Substitutions in an antibody Fv against a bacteriocin immunity protein

The target is a bacteriocin immunity protein: MVVQLSNTELKQIFNNLIAGELSREDADRWAYKMMQAFDNDSLEFIPSSDESKLWEGVQYLFGIDTMEEPGEYIHTIEEIEEEFNRKWNS

The starting Fv, numbered sequentially along each chain, is: VH: QVQLQESGAELMKPGASVKLSCKTSGYVPPTTSIEWLKQRPGHGLEWVGEILLQRGKAKYNEKFKGRATFTADTSSNMAYMQLSSLTTEDSAIYYCARSDYGSVFGFRYWGQGTSVTVSS VL: DIVMTQSPSSLSVSAGEKVTLSCKSSQSLFYEKYDVNLLAWYQQKPGQAPKLLIYGASKRKSGVPDRFTGSGSGTDFTLTISSVQAEDLAVYYCQNSYKLPLTFGAGTKLELK

Computed backbone of the complex, before any changes:
């Protein structure tokens, strides 16, 4: 089964994460599924010209629920929003 | 494309220290770890430890405690392993490899290896 | 430490034969977060770095030929090569990728008759 990844989908994941409507764990699980689809040759980037940008977004979100210290995520929501605006919110 | 380039071969005397380098190219996600491996002929692969590249947090195999030190320079995408108090048993090929988030997707990219020879 | 035991230590086969390599771990490698067994297989040819074939016990890395199949769960894992080709001659390592320290089996050397 082909899984499609568009800029619209990636933006929605980031926006929901930043707004607190999607947990970091769920964002990580979404990214995990995208990486599995990539390895199965079943991930399609829409448009294909955005592949690098979209794939970097997946890689950023994979493990977004990682904690540097107990109870302390590697990135704050503010840091996530700043990176989203820099690389994917256009 | 992700590639890892390791430093060149080292000839060392017992008791000395050696510092090996590993440069990664391409996008470096926040969860990227550089894994360090030791391979002696007939002894297979041994995990020395890992360093979370962007944050500099290191975890070590207890077998190498106090002798191995990992550092990272995020501005140049370089990771380093210093191994001190060398003995002939440290003669091996040392690899760096890249993984993400606890190696869930395996060690996907490997350097070419650095040969370290310790002779008395 | 999780001990990884591979068998056989070496195997000599003819081109086109099916081979099965065994890997056993001293503890379960099941990781509930992703509902997956964190076991990896690597291929190492002489003079080269190891190369990832299989992760998550059964998932091929992109670009790995489909003649390589990983299977198993818990503590018992296998790597099957359905039709051995000359370029498959290598040492194969399994790896605990679940708990620190990460540990490897001693390897299985695959040779062509």
């Amino acid at each position: 089964m082909v899984v499609q990844l568009s800029n619209t989908e990636l933006k929605q994941i980031f926006n929901n994460l930043i707004a607190g409507e999607l947990s970091r764990e769920d964002a990580d699980r979404w990214a995990y599924k995208m990486m599995q689809a990539f390895d199965n040759d079943s991930l399609e980037f829409i448009p294909s010209s955005d592949e690098s940008k979209l794939w970097e977004g997946v890689q950023y979100l994979f493990g977004i629920d990682t904690m540097e210290e107990p109870g302390e995520y590697i990135h704050t929501i503010e840091e996530i929003e700043e990176e989203f605006n820099r690389k994917w919110n256009s | 494309q992700v590639q890892l380039q390791e430093s060149g071969a080292e000839l060392m005397k017992p008791g000395a220290s050696v510092k090996l380098s590993c440069k990664t190219s391409g996008y470096v996600p926040p969860t990227t770890s550089i894994e360090w491996l030791k391979q002696r002929p007939g002894h297979g692969l041994e995990w020395v430890g890992e360093i979370l590249l962007q944050r500099g947090k290191a975890k070590y195999n207890e077998k190498f405690k106090g002798r191995a030190t990992f550092t990272a320079d995020t501005s140049s995408n370089m990771a380093y392993m210093q191994l001190s108090s060398l003995t002939t048993e440290d003669s091996a090929i040392y690899y760096c490899a890249r993984s993400d988030y606890g190696s869930v997707f395996g060690f996907r990219y490997w350097g070419q290896g650095t040969s370290v020879t310790v002779s008395s | 430490d999780i001990v990884m035991t591979q068998s056989p230590s070496s195997l000599s086969v003819s081109a086109g034969e099916k081979v099965t390599l065994s890997c056993k771990s001293s503890q379960s490698l099941f990781y509930e977060k992703y509902d997956v067994n964190l076991l990896a297989w690597y291929q190492q040819k002489p003079g080269q770095a190891p190369k990832l074939l299989i992760y998550g016990a059964s998932k091929r890395k992109s670009g790995v030929p489909d003649r390589f199949t990983g299977s198993g769960s818990g503590t018992d894992f296998t790597l099957t090569i359905s039709s051995v080709q000359a370029e498959d001659l290598a040492v194969y390592y399994c790896q605990n990728s679940y708990k620190l320290p990460l540990t490897f089996g001693a390897g299985t050397k695959l040779e062509l008759k």

All the structures and binding effects described here are predicted by computation, and none is measured.

Step 1. We begin with VH Phe105Gly, in CDR-H3, where the phenylalanine rests against target Tyr32, Met35, Gln36 and Phe62. The calculation has no real preference, so the starting design remains the current lead. Glycine makes no lasting contact, but VH Tyr101 and VL Tyr55 now reach target Met35, which may compensate for the missing ring.

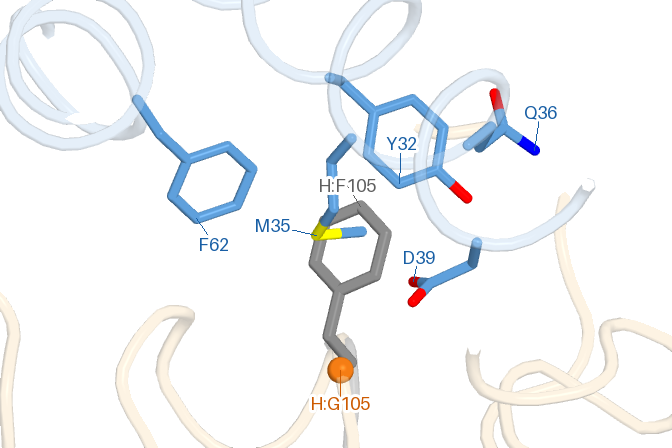
VH Phe105Gly, with the old residue in gray, the new in orange, and target residues including Tyr32, Met35 and Phe62 in blue. Throughout, dashed lines are the polar contacts of just the one model drawn; the text goes by what most predictions agree on, which may be fewer bonds.

Step 2. Next come VH Pro30Phe and VL Tyr34Met. The CDR-H1 proline touches target Tyr60 and His75, while the CDR-L1 tyrosine hydrogen-bonds to target Asp28 and lies against Arg29 and Tyr32. This is a far poorer predicted binder, and we drop it. The Fv cannot be placed reliably on the target, so there are no contacts to explain why.

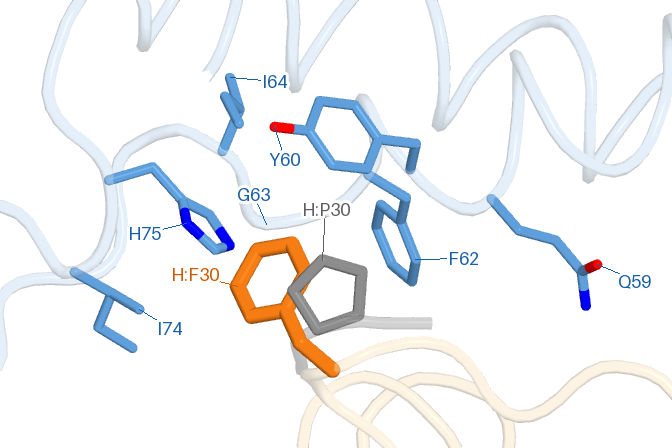
VH Pro30Phe, with target Tyr60, Ile74 and His75.

Step 3. VH Pro29Lys, in CDR-H1, is paired with VL Lys59Tyr, in CDR-L2. The old residues touch target Gln59 and Gln36, respectively. The calculation disfavors the pair, and the current lead stands. Each new residue hydrogen-bonds to the same partner, but VH Tyr27, Pro30 and Thr31 all lose contacts. Perhaps the rigid proline helps hold that loop in position.

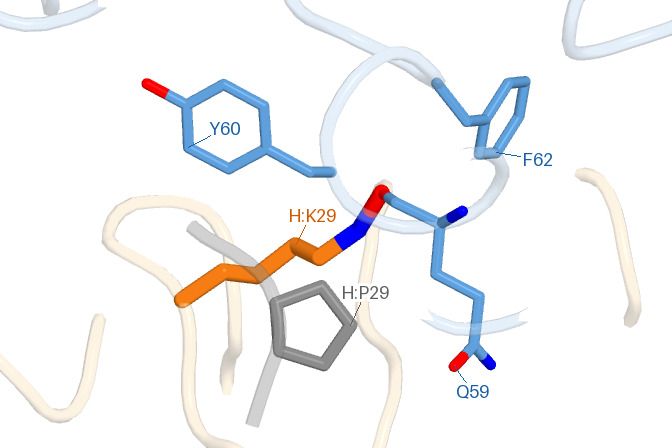
VH Pro29Lys, beside target Gln59, Tyr60 and Phe62.

Step 4. Within CDR-H1, we take VH Tyr27Arg and VH Thr31Phe. The tyrosine lies on target Glu56 and Gln59, the threonine on target Gly63. The result is a poorer predicted binder and is set aside. Arginine forms a salt bridge with Glu56 and phenylalanine still meets Gly63, but contacts with target His75 and the Glu68 backbone are lost, possibly outweighing the new charge pair.

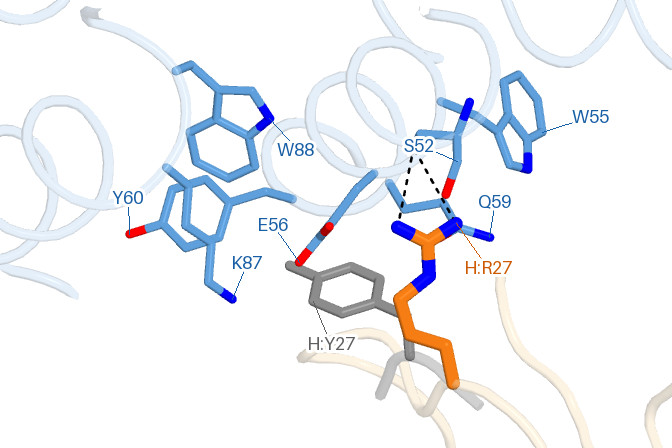
VH Tyr27Arg, near target Trp55, Glu56 and Gln59.

Step 5. In CDR-L2, the substitutions are VL Lys59Arg and VL Ser62Met. The lysine touches target Gln36, and the serine hydrogen-bonds to target Asp39 and Asp41. Predicted binding is about the same, so neither is kept. Arginine hydrogen-bonds to target Tyr32, while methionine retains the backbone bond to Asp39 and exchanges Asp41 for contact with target Phe38, apparently an even trade.

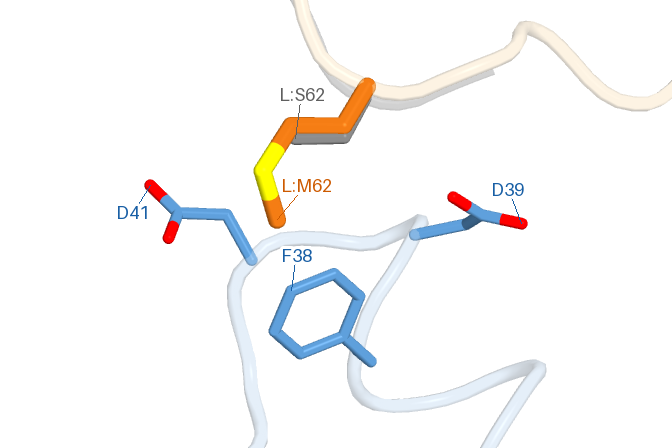
VL Ser62Met, with target Phe38, Asp39 and Asp41.

Step 6. Now VH Tyr27Arg and VL Ser62Met come together, replacing the ring on target Glu56 and Gln59 and the serine at target Asp39 and Asp41. The combination is disfavored by the calculation and dropped. Both new residues only graze the target, and VH Pro30 and Thr31 lose their packing. Tyr27Arg is shared with step 4, suggesting that the ring helps seat CDR-H1, though neither step isolates it.

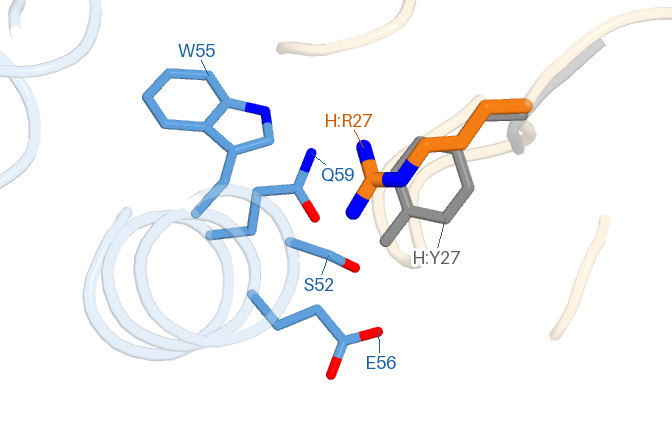
VH Tyr27Arg near target Trp55, Glu56 and Gln59, with the old binder superimposed on the new pose.

Step 7. Consider VH Arg55Gln with VL Tyr55Arg. The CDR-H2 arginine makes a salt bridge to target Glu68 and leans on Ile74; the framework tyrosine hydrogen-bonds to target Asp39. The calculation strongly disfavors this design, and we leave it. VL Arg55 gains a salt bridge to Asp39, but VH Gln55 hardly reaches the target. The lost hold around Ile74 is a plausible cause, although either substitution could contribute.

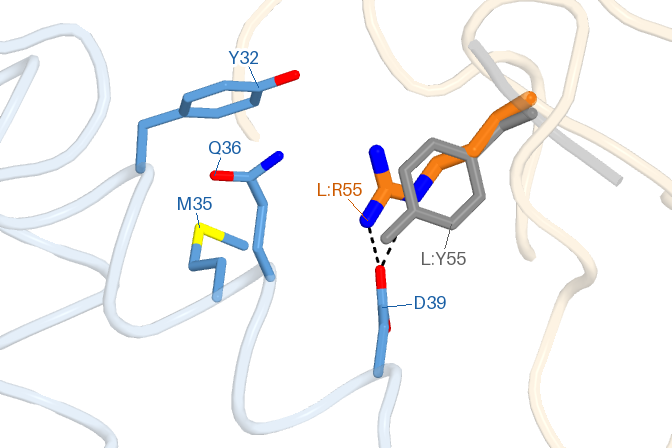
VL Tyr55Arg, with target Met35, Gln36 and Asp39.

Step 8. VH Thr31Ile and VH Arg55Ser replace the threonine on target Gly63 and the arginine at target Glu68 and Ile74. We get a much poorer predicted binder and keep neither. Isoleucine preserves the Gly63 contact, whereas serine loses Ile74 and only brushes Glu68. It is probably too short for this position.

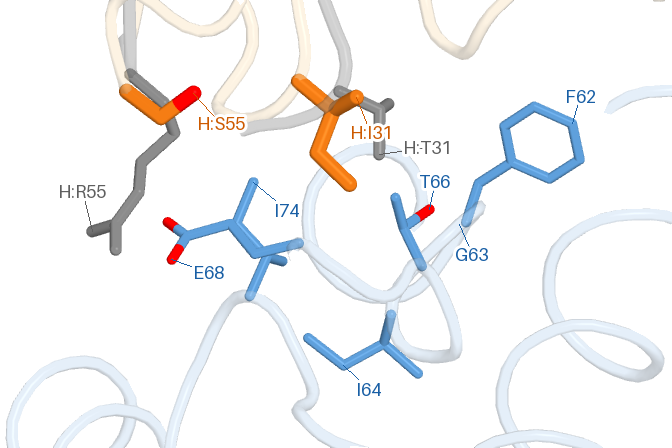
VH Thr31Ile and VH Arg55Ser, with target Gly63, Glu68 and Ile74.

Step 9. VH Pro29Thr changes the proline on target Gln59, and VL Tyr34Gln changes the ring against target Asp28, Arg29 and Tyr32. Together they make a poorer predicted binder, so the current lead stays. Threonine shifts to target Tyr60. Glutamine keeps the hydrogen bond to Asp28 but loses the packing, and VL Lys33 loses its salt bridge to Asp28. The hydrogen bond alone may not replace the ring.

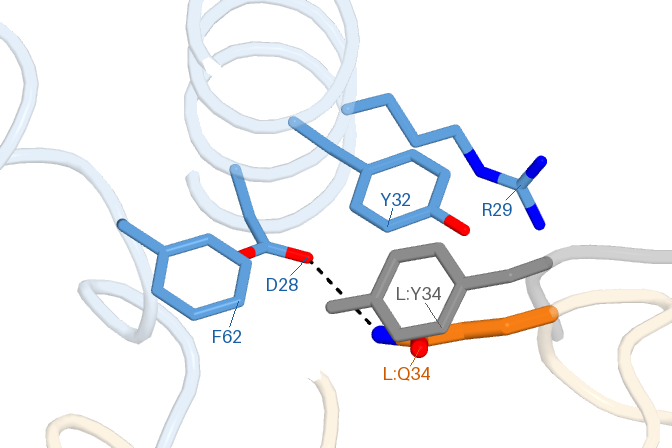
VL Tyr34Gln, beside target Asp28, Arg29 and Tyr32.

Step 10. We turn to VH Phe105Leu with VL Lys59Thr. The phenylalanine sits among target Tyr32, Met35, Gln36 and Phe62, and the lysine also touches Gln36. This pair is favored by the calculation and becomes the current lead. Leucine keeps Tyr32, Met35 and Phe62, the new threonine makes only faint contact, and VH Thr31 gains a hydrogen bond to the target Phe62 backbone. Smaller side chains may let the Fv settle better, but we cannot divide the credit.

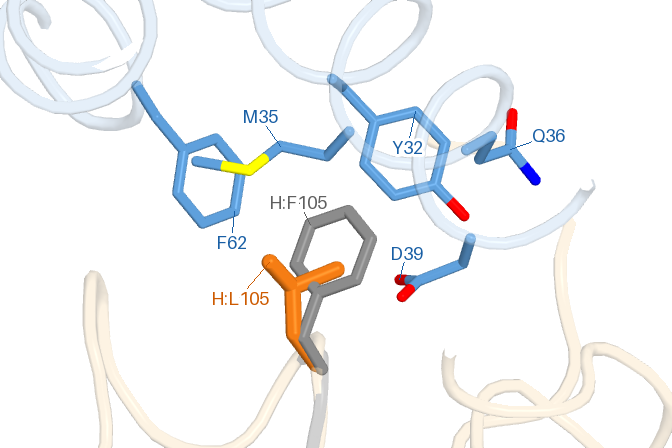
VH Phe105Leu, among target Tyr32, Met35 and Phe62.

Step 11. Here we have VH Arg55Asp and VL Val36Leu. The arginine pairs with target Glu68 and now also hydrogen-bonds to the Ile74 backbone; the CDR-L1 valine just skims target Tyr32. The design is a far poorer predicted binder and is discarded. Leucine does settle against Tyr32, but aspartate gives up the arginine's contacts and puts a negative charge beside Glu68, where repulsion is likely.

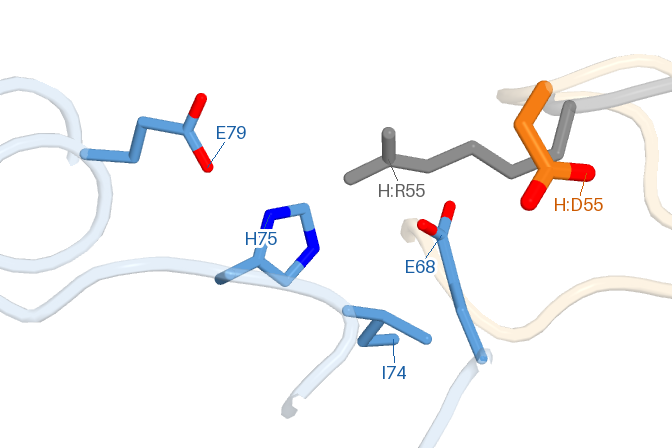
VH Arg55Asp, near target Glu68, Ile74 and His75.

Step 12. VH Thr32Val, in CDR-H1, comes with VL Lys61Phe, in CDR-L2. The threonine has no consistent target contact, and the lysine scarcely reaches target Asp39. The calculation favors the result, and both substitutions join the current lead. Phenylalanine lies against Asp39, VL Thr59 hydrogen-bonds to target Gln36, and VH Asp100 meets target Phe62, although VL Ser62 loses its backbone bond to Asp39. The added packing may help; valine stays off the target, so any effect it has is presumably indirect.

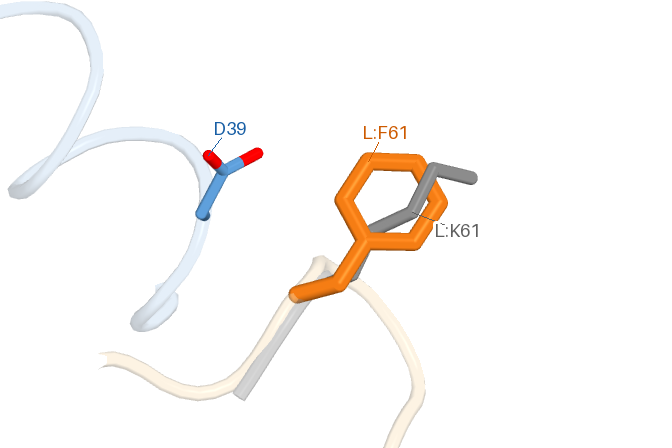
VL Lys61Phe, beside target Asp39.

Step 13. VH Pro29Val and VL Tyr34Val replace the proline on target Gln59 and the tyrosine on target Asp28 and Tyr32. The pair is heavily disfavored by the calculation and goes no further. No dependable model of the complex emerges, as in step 2. Both steps remove the ring and hydrogen bond of VL Tyr34, which points to that residue, though each also replaces a proline.

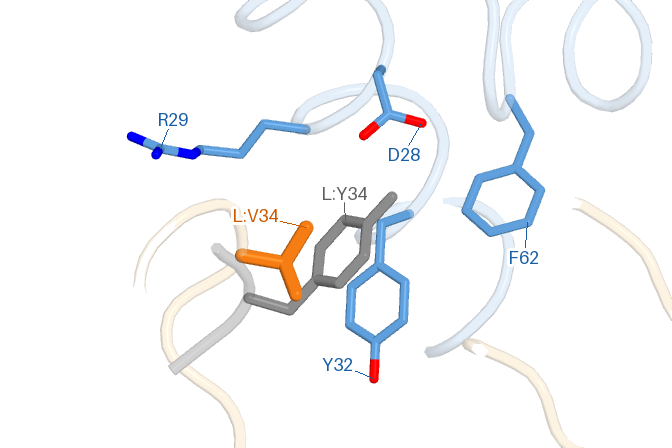
VL Tyr34Val, with target Asp28, Arg29 and Tyr32.

Step 14. VL Lys33Asn is a single substitution in CDR-L1. The lysine forms salt bridges with target Asp28 and Asp65, and its backbone hydrogen-bonds to target Arg29. Asparagine gives a poorer predicted binder, so lysine stays. The backbone bond survives while the salt bridges vanish, suggesting that this acidic patch wants a positive charge.

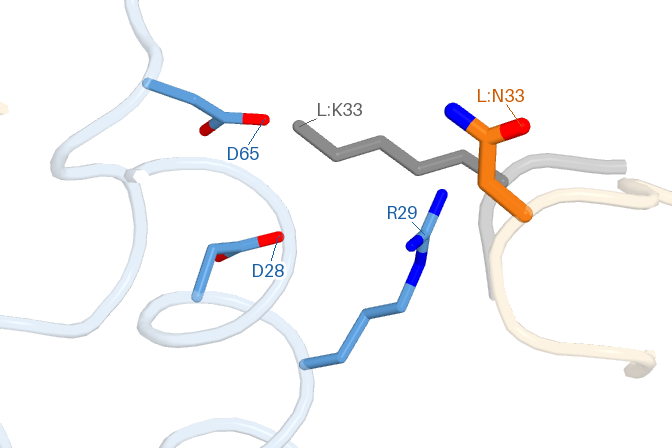
VL Lys33Asn, near target Asp28, Arg29 and Asp65.

Step 15. VH Asp100Tyr replaces a CDR-H3 aspartate that rests on target Phe62. This is a better predicted binder, and it becomes the current lead. Tyrosine covers target Met35 as well as Phe62 and hydrogen-bonds to target Gln59, while VL Tyr34 also reaches Phe62. The gain belongs to this substitution, probably because a ring suits the hydrophobic patch better than a carboxylate, with the hydroxyl serving its polar edge.

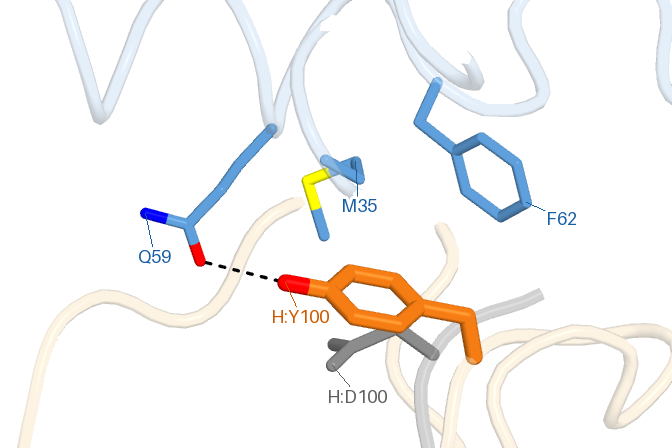
VH Asp100Tyr, with target Met35, Gln59 and Phe62.

Step 16. VH Tyr100Phe removes the hydroxyl from the residue bonded to target Gln59, and VL Phe61Leu removes the ring on target Asp39. The calculation disfavors them, leaving the current lead unchanged. VH Phe100 keeps the packing without the hydrogen bond, and VL Leu61 hardly meets Asp39. Either loss could be responsible, and the hydrogen bonds gained by VL Ser62 do not appear to make up the difference.

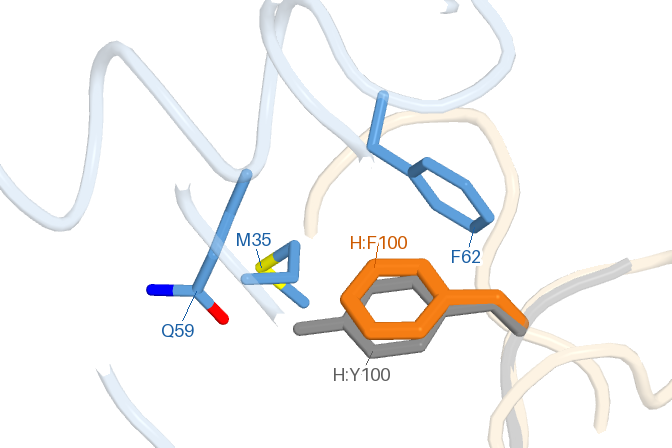
VH Tyr100Phe, beside target Met35, Gln59 and Phe62.

Step 17. VH Arg55Trp replaces the arginine that pairs with target Glu68 and both touches and hydrogen-bonds to target Ile74. It is neither favored nor disfavored by the calculation, so arginine stays. Tryptophan lies against target Ile74 and His75. The salt bridge therefore seems replaceable if a large side chain still reaches Ile74, which glutamine, serine and aspartate do not.

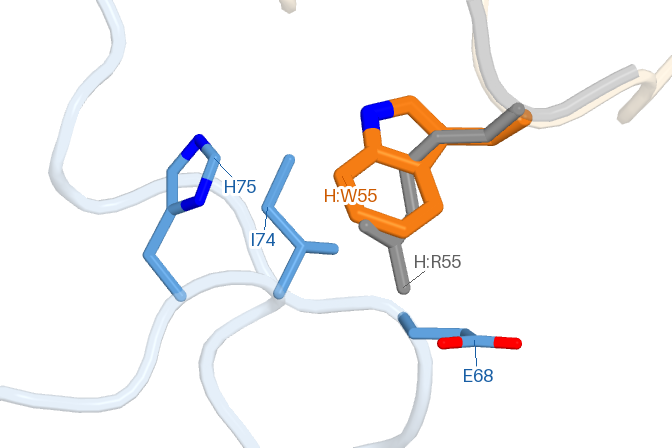
VH Arg55Trp, with target Glu68, Ile74 and His75.

Step 18. VH Pro30Asp changes the proline against target Tyr60 and His75. Predicted binding is essentially unchanged, and we retain proline. Aspartate loses Tyr60 but adds a hydrogen bond to His75, and these effects may cancel.

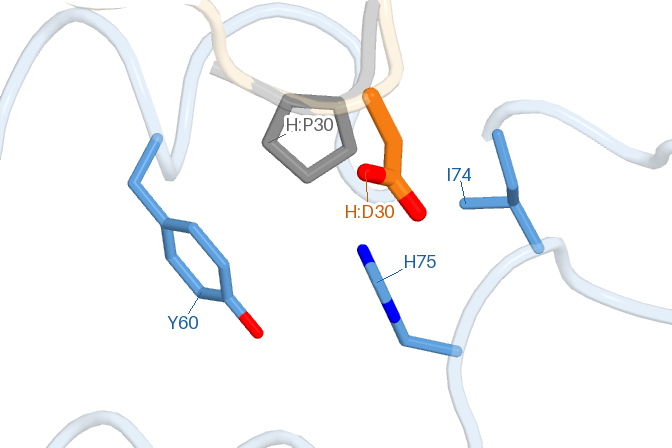
VH Pro30Asp, near target Tyr60, Ile74 and His75.

The best design overall comes from step 15 and carries VH Thr32Val, Asp100Tyr and Phe105Leu with VL Lys59Thr and Lys61Phe. It is a far better predicted binder than the starting Fv, and its interface is modelled with confidence.

Its sequence is: VH: QVQLQESGAELMKPGASVKLSCKTSGYVPPTVSIEWLKQRPGHGLEWVGEILLQRGKAKYNEKFKGRATFTADTSSNMAYMQLSSLTTEDSAIYYCARSYYGSVLGFRYWGQGTSVTVSS VL: DIVMTQSPSSLSVSAGEKVTLSCKSSQSLFYEKYDVNLLAWYQQKPGQAPKLLIYGASTRFSGVPDRFTGSGSGTDFTLTISSVQAEDLAVYYCQNSYKLPLTFGAGTKLELK

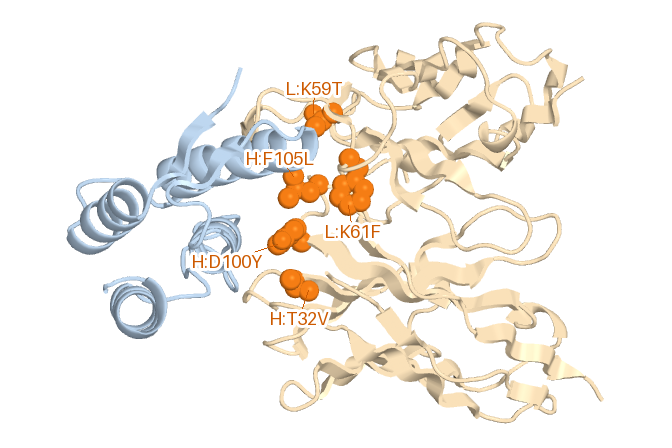
The final complex, with the target in pale blue, the Fv in pale orange and the substituted side chains as orange spheres.

So what does this target want? On its hydrophobic patch of Tyr32, Met35 and Phe62, the predictions favor tyrosine at VH 100, which also hydrogen-bonds to target Gln59. Leucine at VH 105 fits the same patch, although bulk there appears optional. That leucine is favored jointly with VL Thr59, and VL Phe61, against target Asp39, jointly with VH Val32, so their separate contributions remain unknown.

Around this patch, the predictions favor a positive charge at VL 33 for target Asp28 and Asp65. With less certainty, since the evidence comes mostly from paired substitutions, they also favor tyrosine at VL 34, a large residue such as arginine or tryptophan at VH 55 to reach target Ile74, and VH Tyr27 and Pro29 against target Gln59.

They argue against shorter or acidic side chains at VH 55, and against giving up the ring at VL 34. And although the site is rich in acidic residues, the designs that trade tyrosine for arginine at VH 27 or VL 55 are all poorer predicted binders, even when a new salt bridge forms.